The target is the HTH-type transcriptional regulator GlnR from Actinomycetes.

Target sequence: MRPLDPARGVYGISVAADLVGMSVQRLRWYESQELLDPERTAGGTRRYSEDDLYRLRRIDELLEAGLNLAGIAMVLHLQDENQDLHHQLRQQEREDRESTDENGRKRG

Starting nanobody, numbered sequentially along the chain: QVQLQESGGGLVQAGGSLRLSCAASGRTDILIYVGWFRQAPGKEREFVTAIRVSDDTTNYADSVKGRFTISRDNAKNTAYLQMNSLKPEDTAVYYCAGITGVARSRPEFYSYWGQGTQVTVSS

The predicted pose of the binder on its target:
């Protein structure tokens, strides 16, 4: 079977809640606190991805570690920024390698 | 990086309307939301509205719901803020901002900011 895209929204809110062991109200509360931003269908229905489920579990882990919601927001923000910077760095390294190949060696 | 430029500010009578524009340039593909914030003298910068770049989902502060509308023209990389039924309390410098994360109402998480445009609403 083809692996699912972990960023694609596939789960409805009730299924997502069951999968992470949380209430629907808790998922909506986290969204209202802007800790989570699930995809929506054209009709406005929330669809949760595997990445969203992972993020929900991370929120619970950080709460158990003693962070309040403001601290959790900051940790998640820094983690998102770190991932974006790593993506940018890998992209720059790829572009630099391609430029050197064009200038220095014929590509086989 | 991303550059943001506001335009359209000015003086308007209470009850009037104004349309602000925010032109984005540079690596705009990294933005998740484009938002508008405002700051009156002596006050903290406050959230007004934001729009998700991927699907135009909108979010509004309670104080502006029903009066302000955010929209985007994707081809021009430009966001618009239509402000109707303006009140003297809306007087502020309005800032366009861009964020690469999901905390769209939190100004401390926005990495890219315009220089601001003054909106003054007279009674």

Every structure and outcome described here is computed, and none is measured.

The first design swaps Thr100 to Val and Val102 to Pro in the binder's CDR3. Thr100 has no lasting contact, while Val102 rests against the target's Leu35 and Asp37. The result scores far below the starting nanobody, which remains the incumbent. The model cannot place the variant reliably, so there are no contacts to explain the drop.

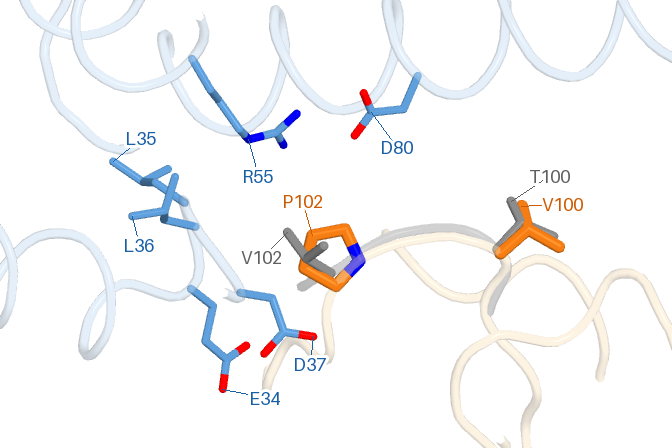
Val102 to Pro and Thr100 to Val, overlaid on the earlier pose near target Leu35, Asp37 and Asp80, with old side chains gray, new ones orange and target residues blue. Throughout, dashed lines are the polar contacts of just the one model drawn; the discussion ignores those that don't recur across predictions.

The next design changes Val102 to Asn and Phe109 to His. Val102 meets the target's Leu35 and Asp37, and Phe109, also in CDR3, lies against its helical residues Ala73, Met74 and His77. This design is far inferior by the score and has no dependable pose. Both swaps make a nonpolar contact more polar, which may weaken the packing.

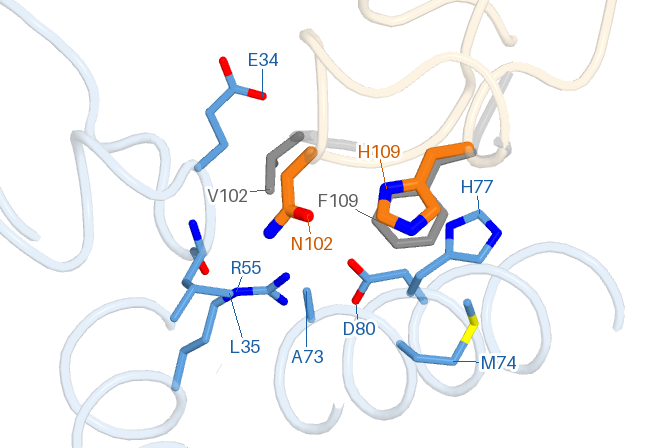
Val102 to Asn and Phe109 to His, overlaid on the earlier pose near target Leu35, Met74 and His77.

Ile32 to Tyr, in CDR1, is now paired with Val102 to Pro. Ile32 makes no regular contact, and Val102 touches the target's Leu35 and Asp37. The design scores above the incumbent and replaces it. Tyr32 leans on target Asp37 and hydrogen bonds to its backbone, while Pro102 fits against target Leu36, Asp37 and Arg55. A closer fit around this target loop plausibly outweighs the loss of binder Arg104's salt bridge to Glu34.

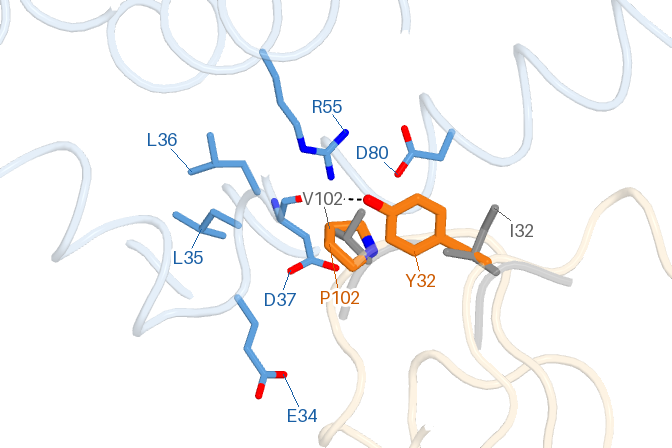
Val102 to Pro and Ile32 to Tyr beside target Leu36, Asp37 and Arg55.

Two CDR3 neighbors change next, Ser105 to Pro and Arg106 to Phe. Ser105 hydrogen bonds to the target's Glu34 through both backbone and side chain, whereas Arg106 only grazes Glu34 and Ala73. The design is expected to be a much weaker binder, and its placement is uncertain. Proline has neither a backbone NH nor a hydroxyl, so it probably cannot stand in for this serine.

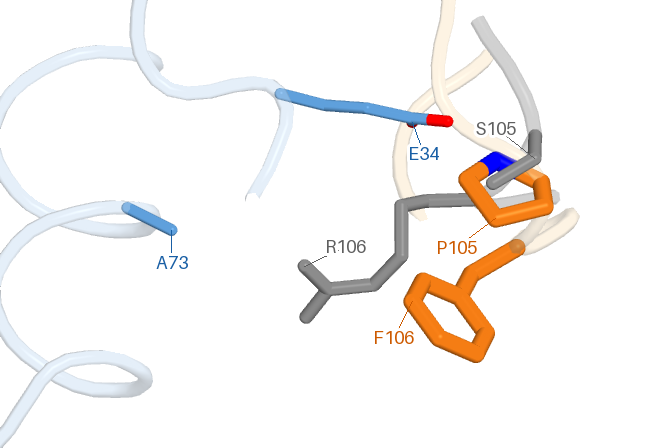
Arg106 to Phe and Ser105 to Pro, overlaid on the earlier pose near target Glu34 and Ala73.

Another design combines Tyr32 to Asp with Phe109 to Leu. The tyrosine engages the target's Asp37, and the phenylalanine covers its Ala73, Met74 and His77. The pair scores far below the incumbent, with no trustworthy pose. Aspartate could repel Asp37, and leucine offers less surface to the helix, so either may be responsible.

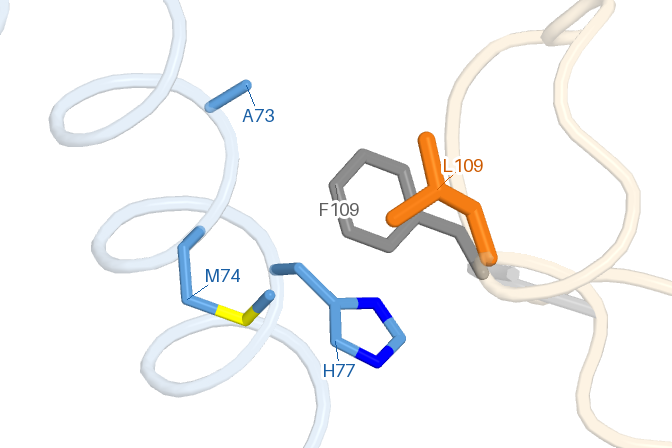
Phe109 to Leu, overlaid on the earlier pose near target Ala73, Met74 and His77.

Ser54 to Arg, in CDR2, comes with Thr100 to Val. Ser54 has no consistent partner, and Thr100 just brushes the target's Glu81 and Asp84. Superior by the score, this design becomes the incumbent. Arg54 forms salt bridges with target Asp5 and Glu39 and touches Ala7, a sensible match for an acidic patch. Val100 settles against target Asp80, Glu81 and Asp84, and binder Tyr112 gains a hydrogen bond to Asp84. Val100 and Pro102, which fared badly together in the first design, now coexist, so their effect evidently depends on the surrounding residues.

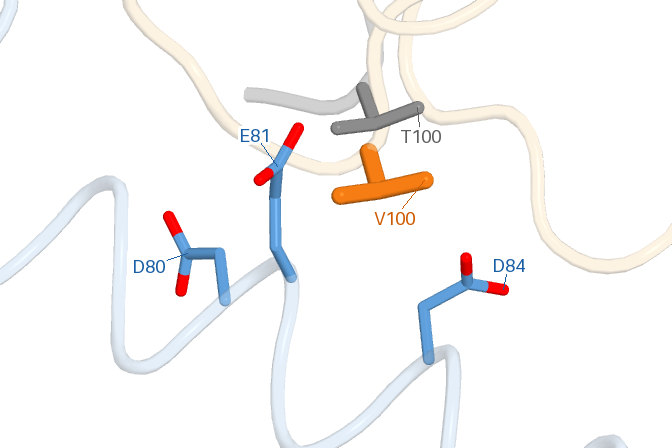
Thr100 to Val beside target Asp80, Glu81 and Asp84.

In CDR1, the next swaps are Arg27 to Thr and Ile30 to Ser. Arg27 hydrogen bonds to the target's His87 and lies along Gln91, while Ile30 skims Asp84, His87 and Gln88. The design is expected to be a stronger binder, and both swaps are carried forward. Thr27 contacts target Gln88 and Gln91, bonding to Gln88 through its own backbone, and Ser30 hydrogen bonds to Asp84. Small polar side chains may let the loop nestle against this polar helix.

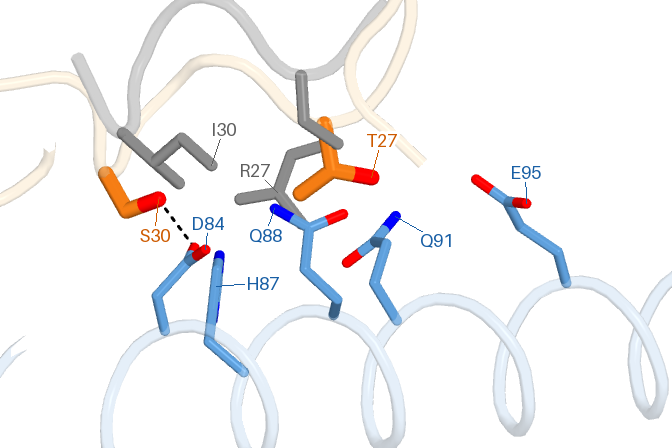
Arg27 to Thr and Ile30 to Ser near target Asp84, His87, Gln88 and Gln91.

Tyr33 to Asp is tested alongside Arg106 to Lys. Tyr33, in CDR1, presses against the target's Asp37 and hydrogen bonds to it, while Arg106 hardly reaches Glu34. The design scores far below the incumbent. Asp33 puts a negative charge beside Asp37, Lys106 finds no partner, and binder Arg104 loses its backbone hydrogen bond to Glu34. Trading a hydrogen bond for repulsion is the likeliest cost.

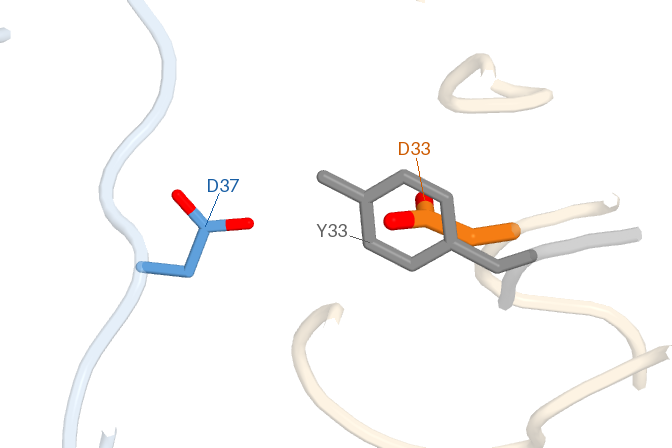
Tyr33 to Asp beside target Asp37.

The following design takes Tyr32 to Lys and Phe109 to Gln. In the incumbent, Tyr32 rests on the target's Asp37 and Phe109 spans Ala73, Met74 and His77. By the score, the variant is greatly inferior. Lys32 makes no lasting contact despite its complementary charge, and Gln109 keeps only His77. Small gains and losses occur elsewhere, but the missing aromatic packing probably matters more.

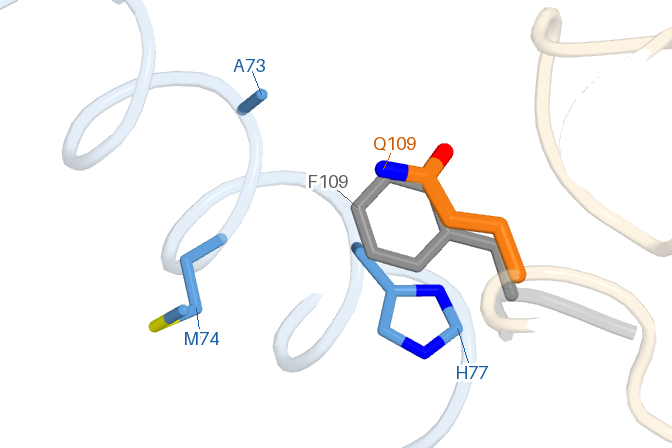
Phe109 to Gln beside target Ala73, Met74 and His77.

Next come Tyr33 to His and Ser105 to Asp, at residues that hydrogen bond to the target's Asp37 and Glu34, respectively. A much weaker binder is expected. His33 scarcely reaches Asp37, and Asp105 sits against the like-charged Glu34. Both positions lose their hydrogen bonds, and repulsion probably adds to the damage.

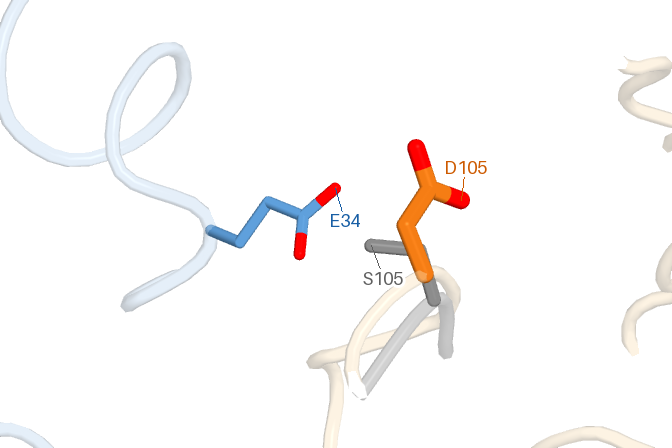
Ser105 to Asp beside target Glu34.

Ser105 to Ile is then joined by Tyr112 to Ile. Ser105 bonds to the target's Glu34, and Tyr112, at the end of CDR3, lies against Asp84 and hydrogen bonds to it. This design scores far below the incumbent and cannot be placed with confidence. Each swap removes a hydroxyl that serves an acidic partner, a role isoleucine cannot fill.

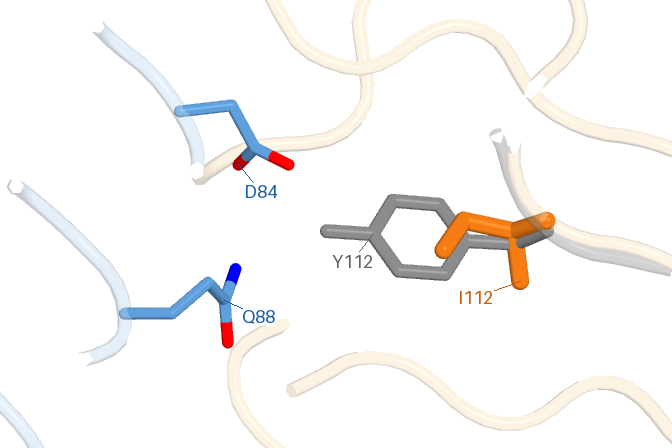
Tyr112 to Ile, overlaid on the earlier pose near target Asp84 and Gln88.

Tyr32 to Trp and Arg52 to Gln both concern the target's Asp37. Tyr32 touches it, while Arg52, in CDR2, forms a salt bridge with it, hydrogen bonds to its backbone and contacts Glu39. The design is far inferior by the score, and no reliable pose emerges. Neutral glutamine cannot keep the salt bridge, though tryptophan's bulk may also contribute.

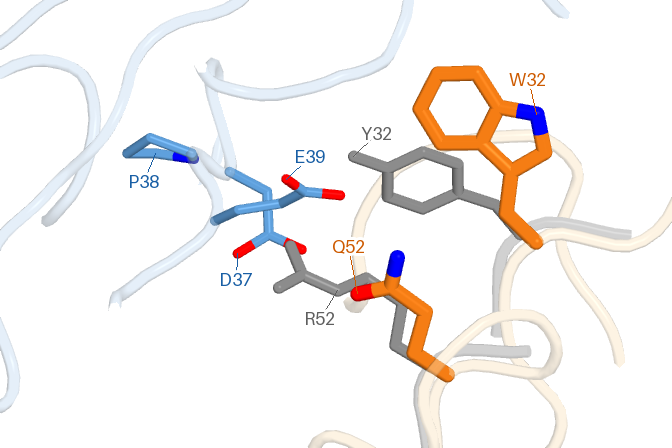
Arg52 to Gln and Tyr32 to Trp, overlaid on the earlier pose near target Asp37, Pro38 and Glu39.

Within CDR3, a design swaps Pro102 to Phe and Ala103 to Gly. Pro102 sits against the target's Leu36 and Arg55, and Ala103 grazes Glu34. It scores below the incumbent. Phe102 retains those partners and adds Asp37, and Gly103 still grazes Glu34, so the contacts do not explain the decline. Greater loop flexibility is one possibility.

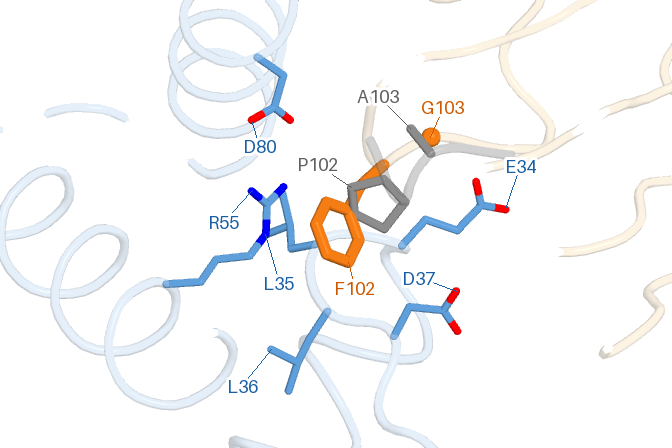
Pro102 to Phe and Ala103 to Gly near target Glu34, Leu36, Asp37 and Arg55.

Tyr32 to His is paired with Glu108 to Gln. Tyr32 leans on the target's Asp37, and Glu108, in CDR3, only brushes His77. The design scores about level with the incumbent, which stays. His32 both touches and hydrogen bonds to Asp37, while Gln108 remains peripheral. A smaller polar ring seems an adequate substitute at position 32.

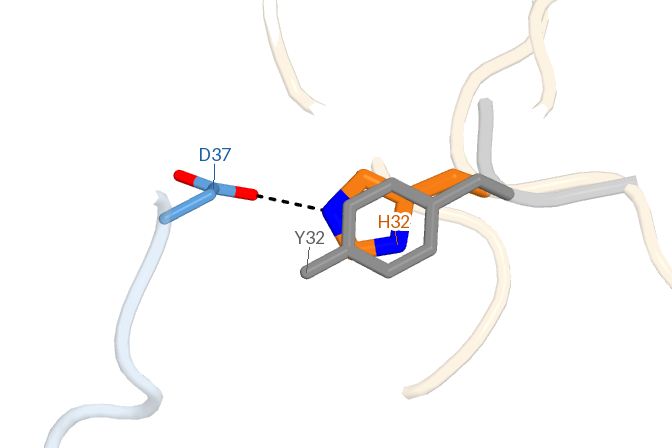
Tyr32 to His beside target Asp37.

Another pairing is Ser30 to Tyr with Arg106 to Tyr. Ser30 hydrogen bonds to the target's Asp84, and Arg106 is at the edge of Glu34. The design is expected to be a weaker binder. Tyr30 lies against Asp84 without the hydrogen bond, and Tyr106 rests on Glu34. Added bulk apparently does not make up for a well-placed small hydroxyl.

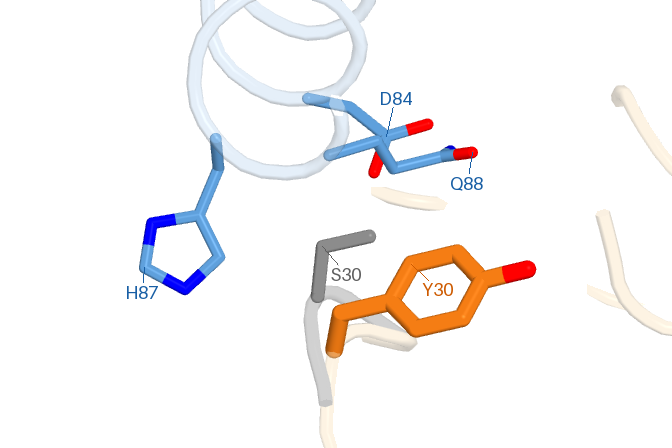
Ser30 to Tyr near target Asp84, His87 and Gln88.

Val100 to Lys and Ser111 to Asn change CDR3 where it faces the target's acidic helix. Val100 contacts Asp80, Glu81 and Asp84 there, and Ser111 hydrogen bonds to Glu81. The result is inferior by the score. Asn111 keeps that bond and Lys100 forms a salt bridge with Asp84, but binder Ser30 and Tyr112 both lose their hydrogen bonds to Asp84. Lysine may displace them while also giving up valine's broader packing.

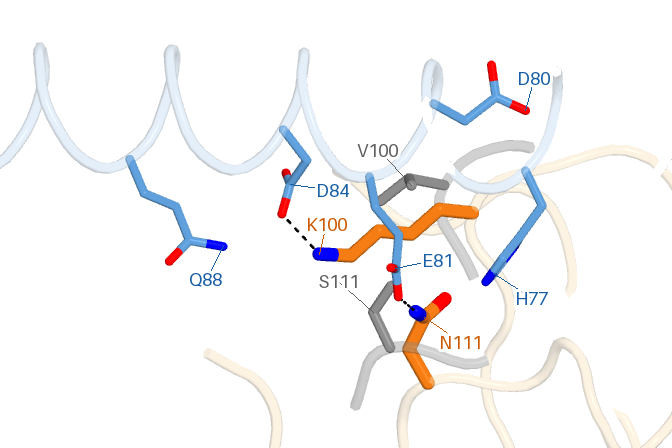
Val100 to Lys and Ser111 to Asn near target Asp80, Glu81 and Asp84.

Thr27 to Arg and Arg54 to Ser restore two starting residues. Thr27 engages the target's Gln88 and Gln91, and Arg54 reaches Asp5, Ala7 and Glu39. This design scores below the incumbent. Arg27 only skims the glutamines, and Ser54 has no steady partner. The lost contacts probably account for the decline, though their shares cannot be separated.

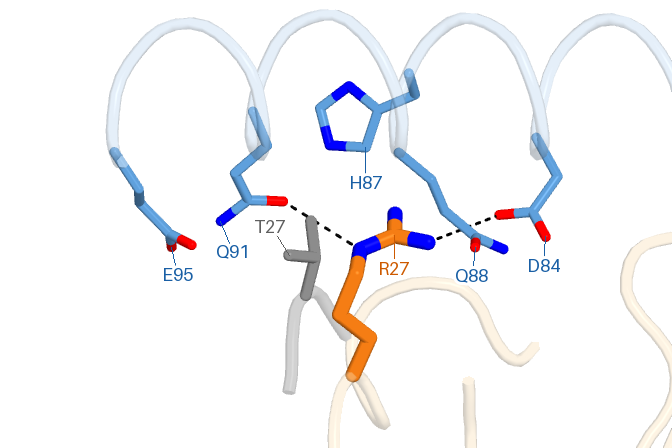
Thr27 to Arg near target Gln88 and Gln91.

The best design overall carries Arg27 to Thr, Ile30 to Ser, Ile32 to Tyr, Ser54 to Arg, Thr100 to Val and Val102 to Pro. It scores far above the starting nanobody, and its interface is predicted with confidence.

Final sequence: QVQLQESGGGLVQAGGSLRLSCAASGTTDSLYYVGWFRQAPGKEREFVTAIRVRDDTTNYADSVKGRFTISRDNAKNTAYLQMNSLKPEDTAVYYCAGIVGPARSRPEFYSYWGQGTQVTVSS

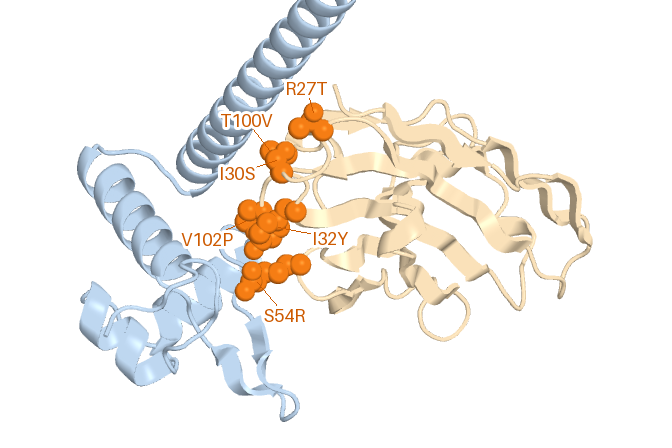
The whole final complex, with the target pale blue, the binder pale orange and side chains that differ from the start as orange spheres.

The predictions favor a binder that meets GlnR's acidic surface with hydroxyls and well-placed arginines, although swaps made in pairs leave individual contributions uncertain. Around target Asp37, they favor binder Tyr33, Arg52 and Arg104, with tyrosine or histidine at position 32 and Pro102 against target Leu36 and Arg55. Binder Ser105 and the Arg104 backbone hold Glu34, while Arg54 pairs with Asp5 and Glu39.

On the target's helices, the predictions favor the nonpolar ring of binder Phe109 over Ala73, Met74 and His77, and compact Val100 against Asp80, Glu81 and Asp84. Binder Ser111 supplies a hydroxyl for Glu81, Ser30 and Tyr112 do so for Asp84, and small Thr27 suits Gln88 and Gln91. The changes to avoid, by these predictions, are acids beside target Glu34 or Asp37, loss of the Phe109 ring or the bonding hydroxyls, and long or bulky side chains that gain a contact at the expense of existing hydrogen bonds.